The target is the bacterial molybdopterin synthase sulfur carrier subunit.

Target sequence: MDINLYATLRPIVGQKTIEVDLQPDANAQDLLDALVAKYPSMQEELLDEQMRLLPHMKMFINGREVVYLEEKFDYILKSTDTIDIFPPVGGG

Starting minibinder sequence: NLFLVLKKIKKMIKNLKKVIKEINPKYRVVESAYMIDKDYTITGLDLVIEKDGIAKILDLELKDYSDDEAESIAIEMVREALKGQ

Co-folded model of the target and the binder:
């Protein structure tokens, strides 16, 4: 599963797009968990202590912000889904 | 200095919002993010634009341009990205 990262998230991983390995029928929360497992320094930028997406971070699935989906983070990912994670802050 | 480049970025985003509205008034910029280098040169600008509940992210690579060129280049990138929208 490919994840597009923006702004201050890119320096942490050194690239625009990263790949995480997910089991079949993984949901959006499983993706966040796998991302932090692969890049532990991402946790404090992306998730709170309960592994929930920080309130100012935006996660989009096919252009829809995940918090506005009916399933929210229980949304089951499809292999063709486009995932974007956007921190609405700047930096260098 | 950091204050000056942030002021330029804020103005550039304001002008890009106007251009996006001009191209398609159904789009609105819902989020933005920027990148600068160690010399406080604008290297990137990302805009989240939304139409009909669907977001598109415009990833504007500006590293090859001076800050004086950055706004006009960003406007051209936006016009090309939204061509036919």
């Amino acid at each position: 599963m490919d994840i597009n990262l923006y702004a201050t998230l890119r320096p942490i991983v050194g690239q625009k797009t990263i790949e995480v390995d997910l089991q079949p029928d993984a949901n959006a929360q499983d993706l966040l968990d796998a991302l932090v497992a692969k890049y532990p320094s991402m946790q404090e930028e992306l998730l709170d202590e309960q592994m929930r997406l920080l309130p100012h971070m935006k996660m989009f699935i096919n252009g829809r912000e995940v918090v506005y989906l009916e399933e929210k983070f229980d949304y089951i990912l499809k292999s063709t889904d486009t995932i974007d994670i956007f921190p609405p802050v700047g930096g260098g | 200095n950091l204050f000056l480049v942030l002021k330029k970025i804020k103005k550039m985003i304001k002008n890009l919002k106007k251009v996006i509205k001009e191209i398609n008034p159904k789009y609105r910029v819902v989020e933005s993010a920027y990148m600068i280098d160690k010399d406080y040169t604008i290297t990137g600008l990302d805009l989240v634009i939304e139409k009909d509940g669907i977001a598109k992210i415009l990833d504007l690579e500006l590293k090859d341009y001076s800050d004086d060129e950055a706004e006009s280049i960003a406007i051209e990138m936006v016009r090309e990205a939204l061509k036919g929208q």

Nothing here was measured: all structures and binding effects are computational predictions.

The first variant put valine in place of the binder's Ala33, leucine in place of Tyr34 and leucine in place of Ile57. Ala33 had touched target Phe86, Tyr34 had a backbone hydrogen bond to target Gly91, and Ile57 lay against target Tyr6, Phe60, Asp84 and Phe86. Predicted binding was on par with that of the starting design, which remained the running best. Val33 also reached target Ala7, Leu34 lost steady contact, and Leu57 kept the isoleucine's neighbours, suggesting that this largely aromatic patch accepted a similar hydrocarbon.

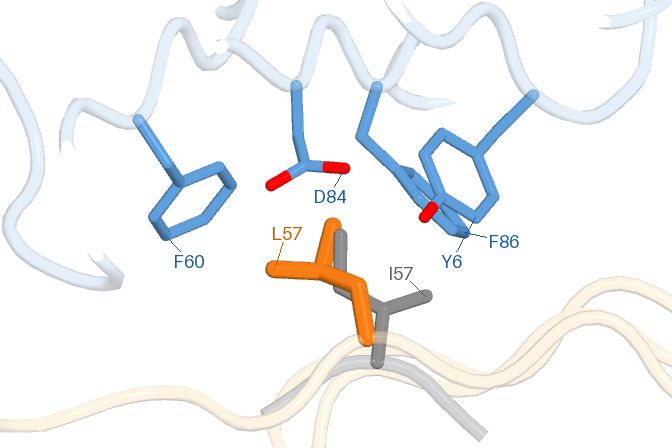
Leucine in place of Ile57, with the old side chain gray, the new one orange, and target Tyr6, Phe60, Asp84 and Phe86 blue. These views use one predicted model apiece and draw its polar contacts as dashes; only those that persist from model to model count as bonds in the text.

Variant 2 had arginine in place of Ser32, phenylalanine in place of Tyr34 and glycine in place of Asp46. Ser32 had grazed target Phe86 and Val89, Tyr34 lay along Gly90 and Gly91, and Asp46 met Tyr6 and Phe86. These changes likely made a looser binder than the running best. No reliable complex was modelled, leaving the cause open, though glycine both removes a side chain and tends to destabilize a strand.

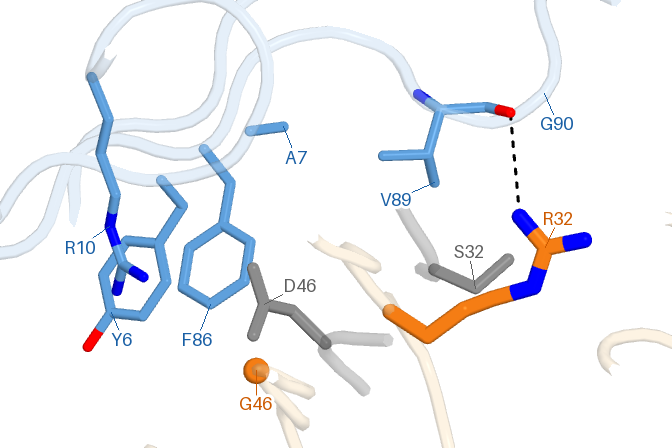
Glycine in place of Asp46 and arginine in place of Ser32, with target Tyr6, Ala7, Arg10, Phe86, Val89 and Gly90.

Variant 3 carried only phenylalanine in place of Asp46, the second-strand residue facing target Tyr6 and Phe86. Predicted binding moved sharply upward, and this became the running best. Phe46 kept those neighbours and added target Ala7, while the binder's Met35 reached target Thr8. A nonpolar ring probably suited this spot better than a carboxylate, which is costly to shield from water.

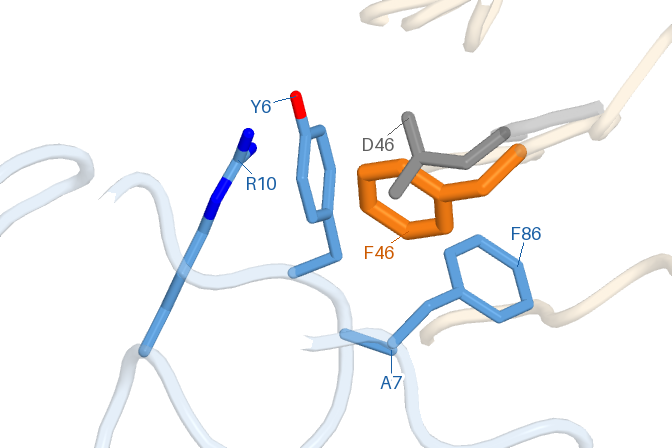
Phenylalanine in place of Asp46, with target Tyr6, Ala7, Arg10 and Phe86.

Variant 4 introduced tyrosine in place of Phe46, alanine in place of Gly53 and leucine in place of Ile54. Phe46 had sat among target Tyr6, Ala7 and Phe86, loop residue Gly53 skimmed Gly63 and Arg64, and Ile54 rested on Arg64. Computed binding was far worse than that of the running best, and the binder's placement was uncertain. The added hydroxyl may have fitted poorly, but the other changes could equally have been responsible.

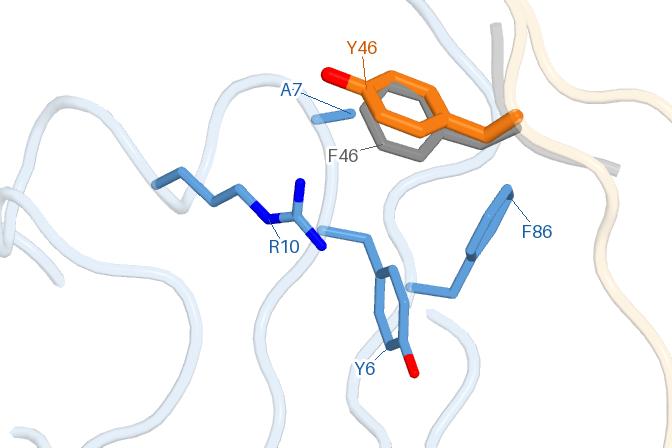
Tyrosine in place of Phe46, overlaid on the earlier pose, with target Tyr6, Ala7, Arg10 and Phe86.

Variant 5 used glycine in place of Asp52, glutamate in place of Ile57 and alanine in place of Glu61. Asp52 had no lasting contact, Ile57 touched target Tyr6, Asp84 and Phe86, and Glu61 formed a salt bridge with Lys16. The prediction was a much looser binder, without a dependable structure. Putting a negative charge beside target Asp84 while removing a salt bridge offered a plausible explanation.

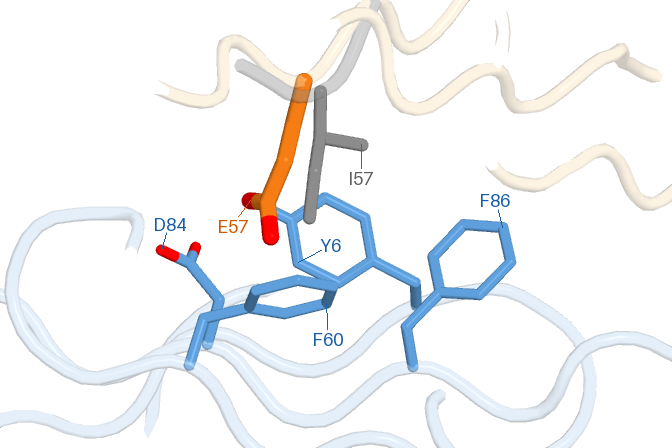
Glutamate in place of Ile57, overlaid on the earlier pose, with target Tyr6, Phe60, Asp84 and Phe86.

Variant 6 had just histidine in place of Tyr34, which had touched target Gly90 and bonded to the Gly91 backbone. Predicted binding moved in neither direction, and the running best stood. His34 only brushed target Val89, so the tyrosine's hold on the target's tail appeared dispensable.

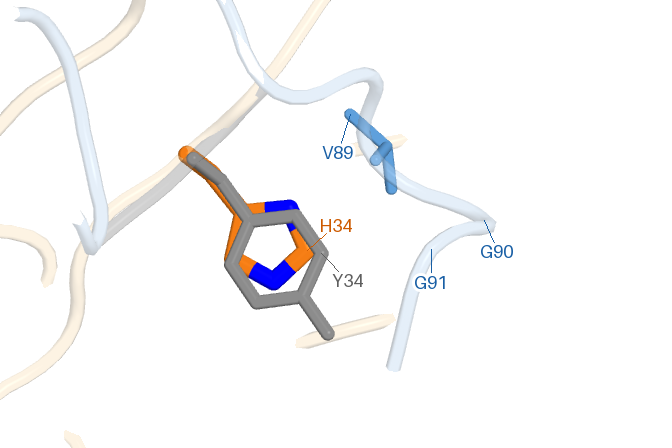
Histidine in place of Tyr34, with target Val89, Gly90 and Gly91.

Variant 7 combined serine in place of Ala33, asparagine in place of Asp37 and alanine in place of Phe46. Ala33 had contacted target Phe86, Asp37 nothing steadily, and Phe46 target Tyr6, Ala7 and Phe86. Modelled binding was worse than that of the running best. Ser33 gained a hydrogen bond to the backbone of target Pro87, but Ala46 reached only Phe86. Losing the ring probably outweighed the new bond.

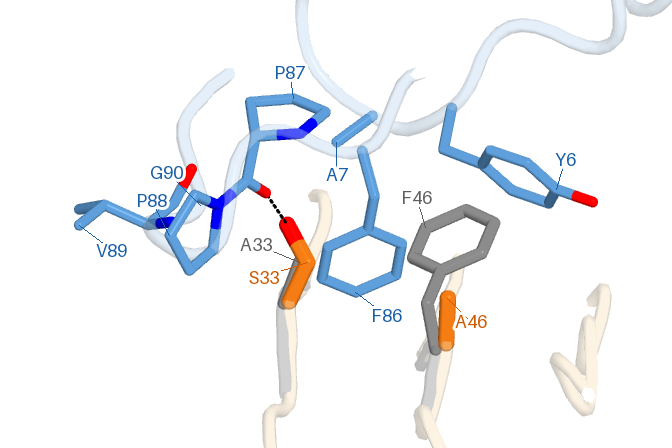
Serine in place of Ala33 and alanine in place of Phe46, with target Tyr6, Ala7 and Phe86 through Gly90.

Variant 8 changed the first strand, with alanine in place of Glu31, serine in place of Ala33 and histidine in place of Tyr34. Glu31 had lain against target Lys58, Phe86 and Pro88, Ala33 against Phe86, and Tyr34 along Gly90 and Gly91. The result was likely a tighter binder, and it became the running best. Ala31 stayed against Lys58 and Pro88, Ser33 bonded to the Pro87 backbone, and His34 settled on Val89. The binder's Ser32 gained a backbone hydrogen bond to Val89, while Met35 let go of Thr8, Gly91 and Gly92. The strand seemed to benefit from gripping the tail nearer its base, though no single change could be credited.

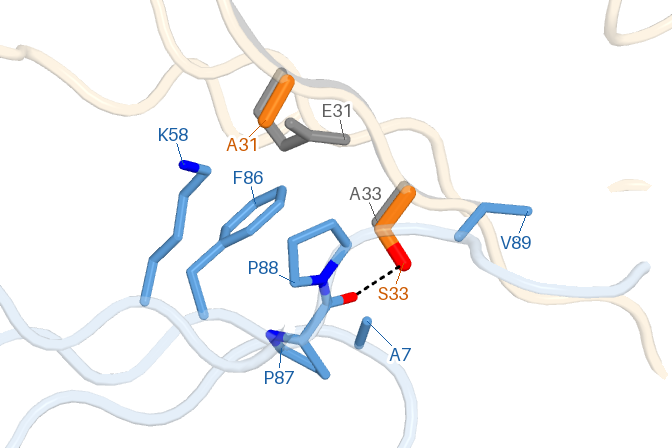
Serine in place of Ala33 and alanine in place of Glu31, with target Ala7, Lys58 and Phe86 through Val89.

Variant 9 had tryptophan in place of His34, glutamine in place of Gly53 and valine in place of Ile57. His34 had touched target Val89, the Gly53 backbone bonded to Arg64, and Ile57 spanned Tyr6, Phe60, Asp84 and Phe86. The predicted direction for binding was downward. Trp34 shifted to Gly90 and Gly91, the bonds from binder positions 32 and 53 disappeared, and the shorter Val57 no longer reached Phe60 or Asp84. Any of these losses might have contributed.

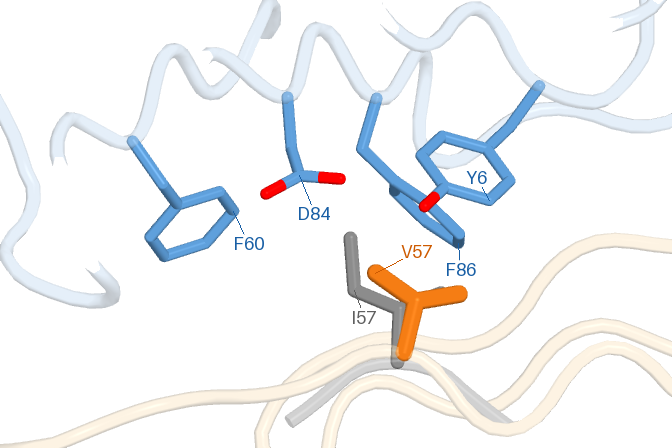
Valine in place of Ile57, with target Tyr6, Phe60, Asp84 and Phe86.

Variant 10 brought asparagine in place of Leu6, aspartate in place of Ile54 and valine in place of Ile57. Leu6, in the binder's first helix, had no steady target contact, Ile54 leaned on target Arg64, and Ile57 covered the patch around Phe60. Binding was predicted to be far worse than that of the running best. Asp54 scarcely met Arg64 despite their opposite charges, and Val57 again fell short of Phe60 and Asp84. Lost nonpolar contact was a likely cause, and Asn6 may also have unsettled the fold.

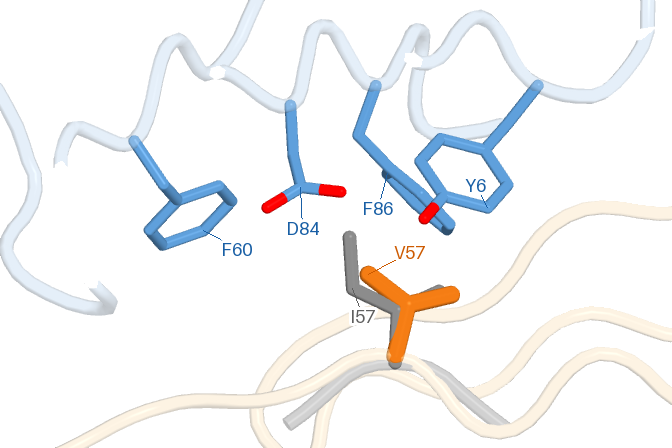
Valine in place of Ile57, beside target Tyr6, Phe60, Asp84 and Phe86.

Variant 11 placed isoleucine in place of Ser32, tyrosine in place of Gly53 and glutamate in place of Ile54. Ser32 and Gly53 had bonded through their backbones to target Val89 and Arg64, respectively, and Ile54 touched Arg64. This likely made a far looser binder, for which no trustworthy pose emerged. The loop may have needed glycine's flexibility, although position 53 was never changed alone.

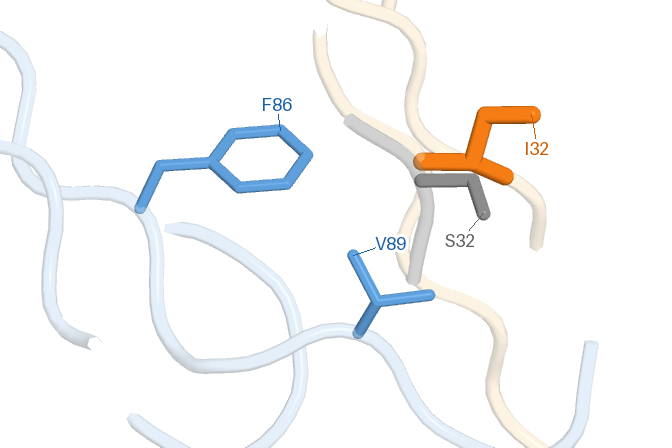
Isoleucine in place of Ser32, with target Phe86 and Val89.

Variant 12 had aspartate in place of Ala31, glycine in place of Phe46 and glutamate in place of Ile73. Ala31 had touched target Lys58 and Pro88, Phe46 met Tyr6, Ala7 and Phe86, and Ile73, in the second helix, had no stable target contact. Computed binding went steeply downward. Asp31 formed a salt bridge with Lys58, but Gly46 hardly reached Phe86, and the binder's Ser33 lost its bond to Pro87. The new charge pair apparently could not offset the missing ring and any damage to the fold.

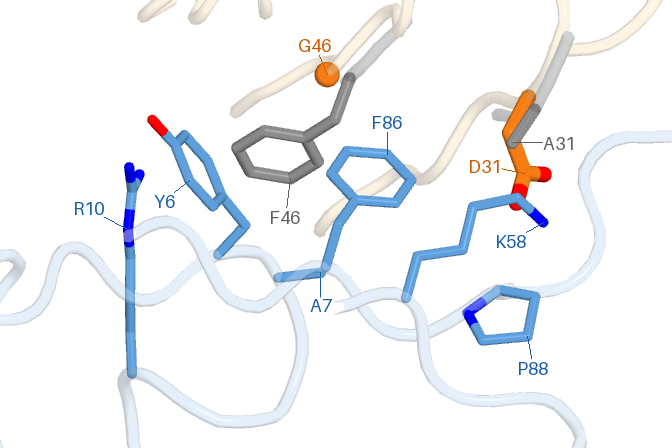
Aspartate in place of Ala31 and glycine in place of Phe46, with target Tyr6, Ala7, Arg10, Lys58, Phe86 and Pro88.

Variant 13 carried threonine in place of Val30, threonine in place of Ser32 and serine in place of Glu50. Val30 had grazed target Lys58, Ser32 had its backbone bond to Val89, and Glu50 lacked a steady contact. Predicted binding was better than that of the running best, which this variant replaced. The contacts were essentially unchanged and did not explain the gain, though threonine's preference for strands might have steadied position 32.

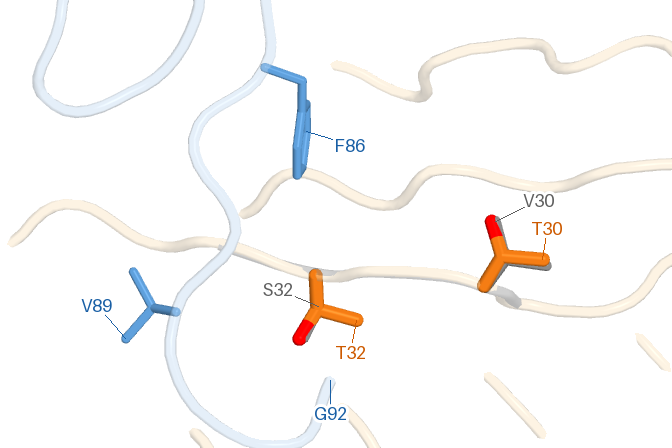
Threonine in place of both Ser32 and Val30, with target Phe86, Val89 and Gly92.

Variant 14 had only aspartate in place of Ser33, which had touched target Phe86 and bonded to the Pro87 backbone. The change likely made the binder much looser. Asp33 lay against Ala7, Phe86 and Gly90 without that bond, and the binder's Ala31, Thr32 and His34 lost their holds on Pro88 and Val89. A carboxylate cannot donate a hydrogen bond to a backbone carbonyl, and its charge in this nonpolar spot probably displaced the tail.

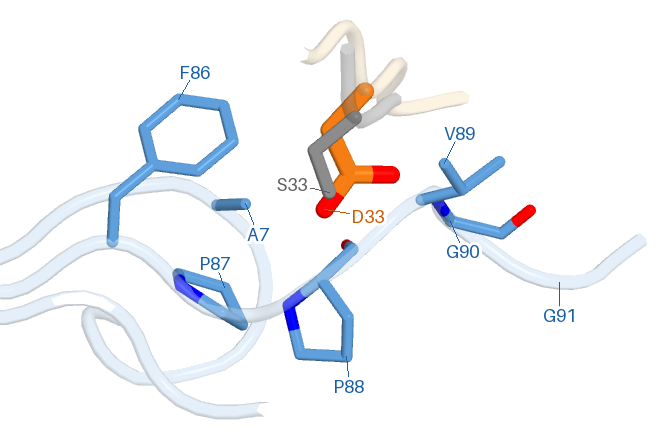
Aspartate in place of Ser33, with target Ala7 and Phe86 through Gly91.

Variant 15 introduced only asparagine in place of Asp59, the third-strand residue that formed a salt bridge with target Arg10. Predicted binding headed far downward, and no convincing complex was obtained. Because asparagine keeps nearly the same shape, the negative charge was probably what mattered.

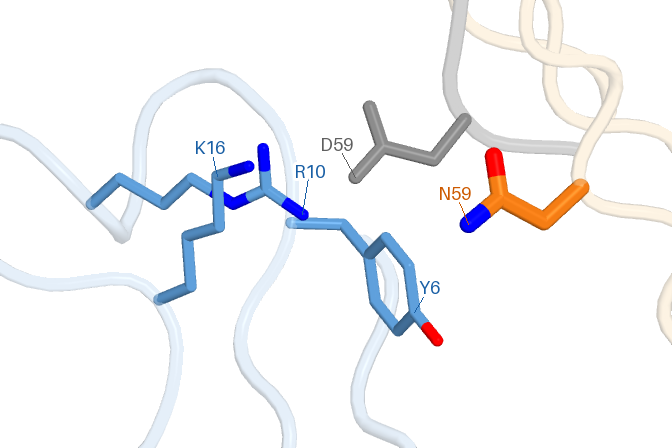
Asparagine in place of Asp59, with target Tyr6, Arg10 and Lys16.

Variant 16 combined leucine in place of Phe3, serine in place of Thr32 and threonine in place of Ser33. Phe3 had no persistent target contact, while Thr32 and Ser33 bonded to the backbones of target Val89 and Pro87. Modelled binding was far worse than that of the running best. Both bonds vanished, as did the contact between binder Ala31 and target Pro88. Since Ser32 had supported the Val89 bond earlier, Thr33 was the likelier disturbance, perhaps because its methyl group misdirected the hydroxyl, but this was not isolated.

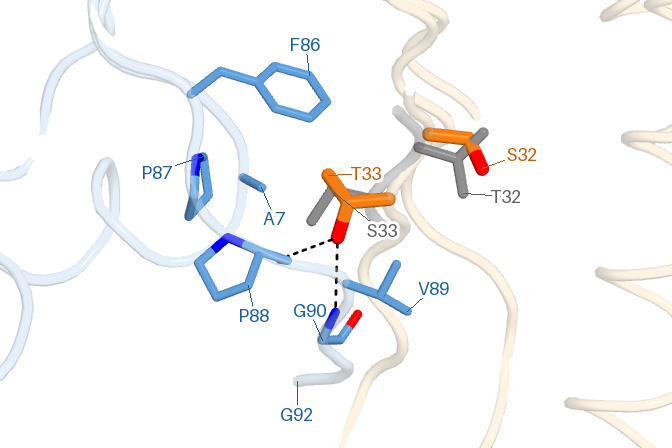
Threonine in place of Ser33 and serine in place of Thr32, with target Ala7, Phe86 through Gly90, and Gly92.

The overall best was variant 13, which accumulated Thr30, Ala31, Thr32, Ser33, His34, Phe46 and Ser50. Its interface was modelled with confidence, and its predicted binding was far better than that of the starting design.

Final sequence: NLFLVLKKIKKMIKNLKKVIKEINPKYRVTATSHMIDKDYTITGLFLVISKDGIAKILDLELKDYSDDEAESIAIEMVREALKGQ

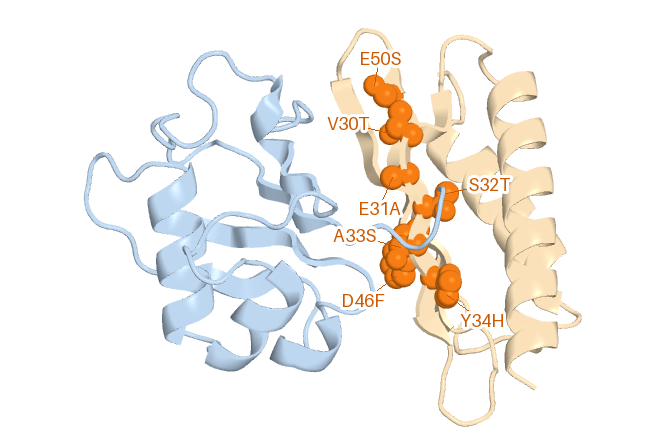
The final complex, with the target pale blue, the binder pale orange and side chains that differ from the start as orange spheres.

The predictions favored a binder that covered the target's aromatic patch with nonpolar side chains: phenylalanine at binder position 46 against Tyr6, Ala7 and Phe86, and isoleucine, or possibly leucine, at 57 reaching Phe60. Along the target's tail, they favored Ala31 beside Pro88, Thr32 paired with the Val89 backbone and Ser33 bonded to Pro87, while position 34 was more forgiving. The binder's Asp59 needed its charge opposite target Arg10. The best design also retained Glu61 opposite target Lys16, Ile54 against Arg64 and Ala55 paired with the Gly63 backbone.

The clearest changes to avoid were aspartate at 33 and neutralizing 59. The predictions also disfavored shrinking 46 or 57, threonine at 33, tyrosine at 46, acids at 54 or 57, and replacing Gly53, although each of these was seen only alongside other changes.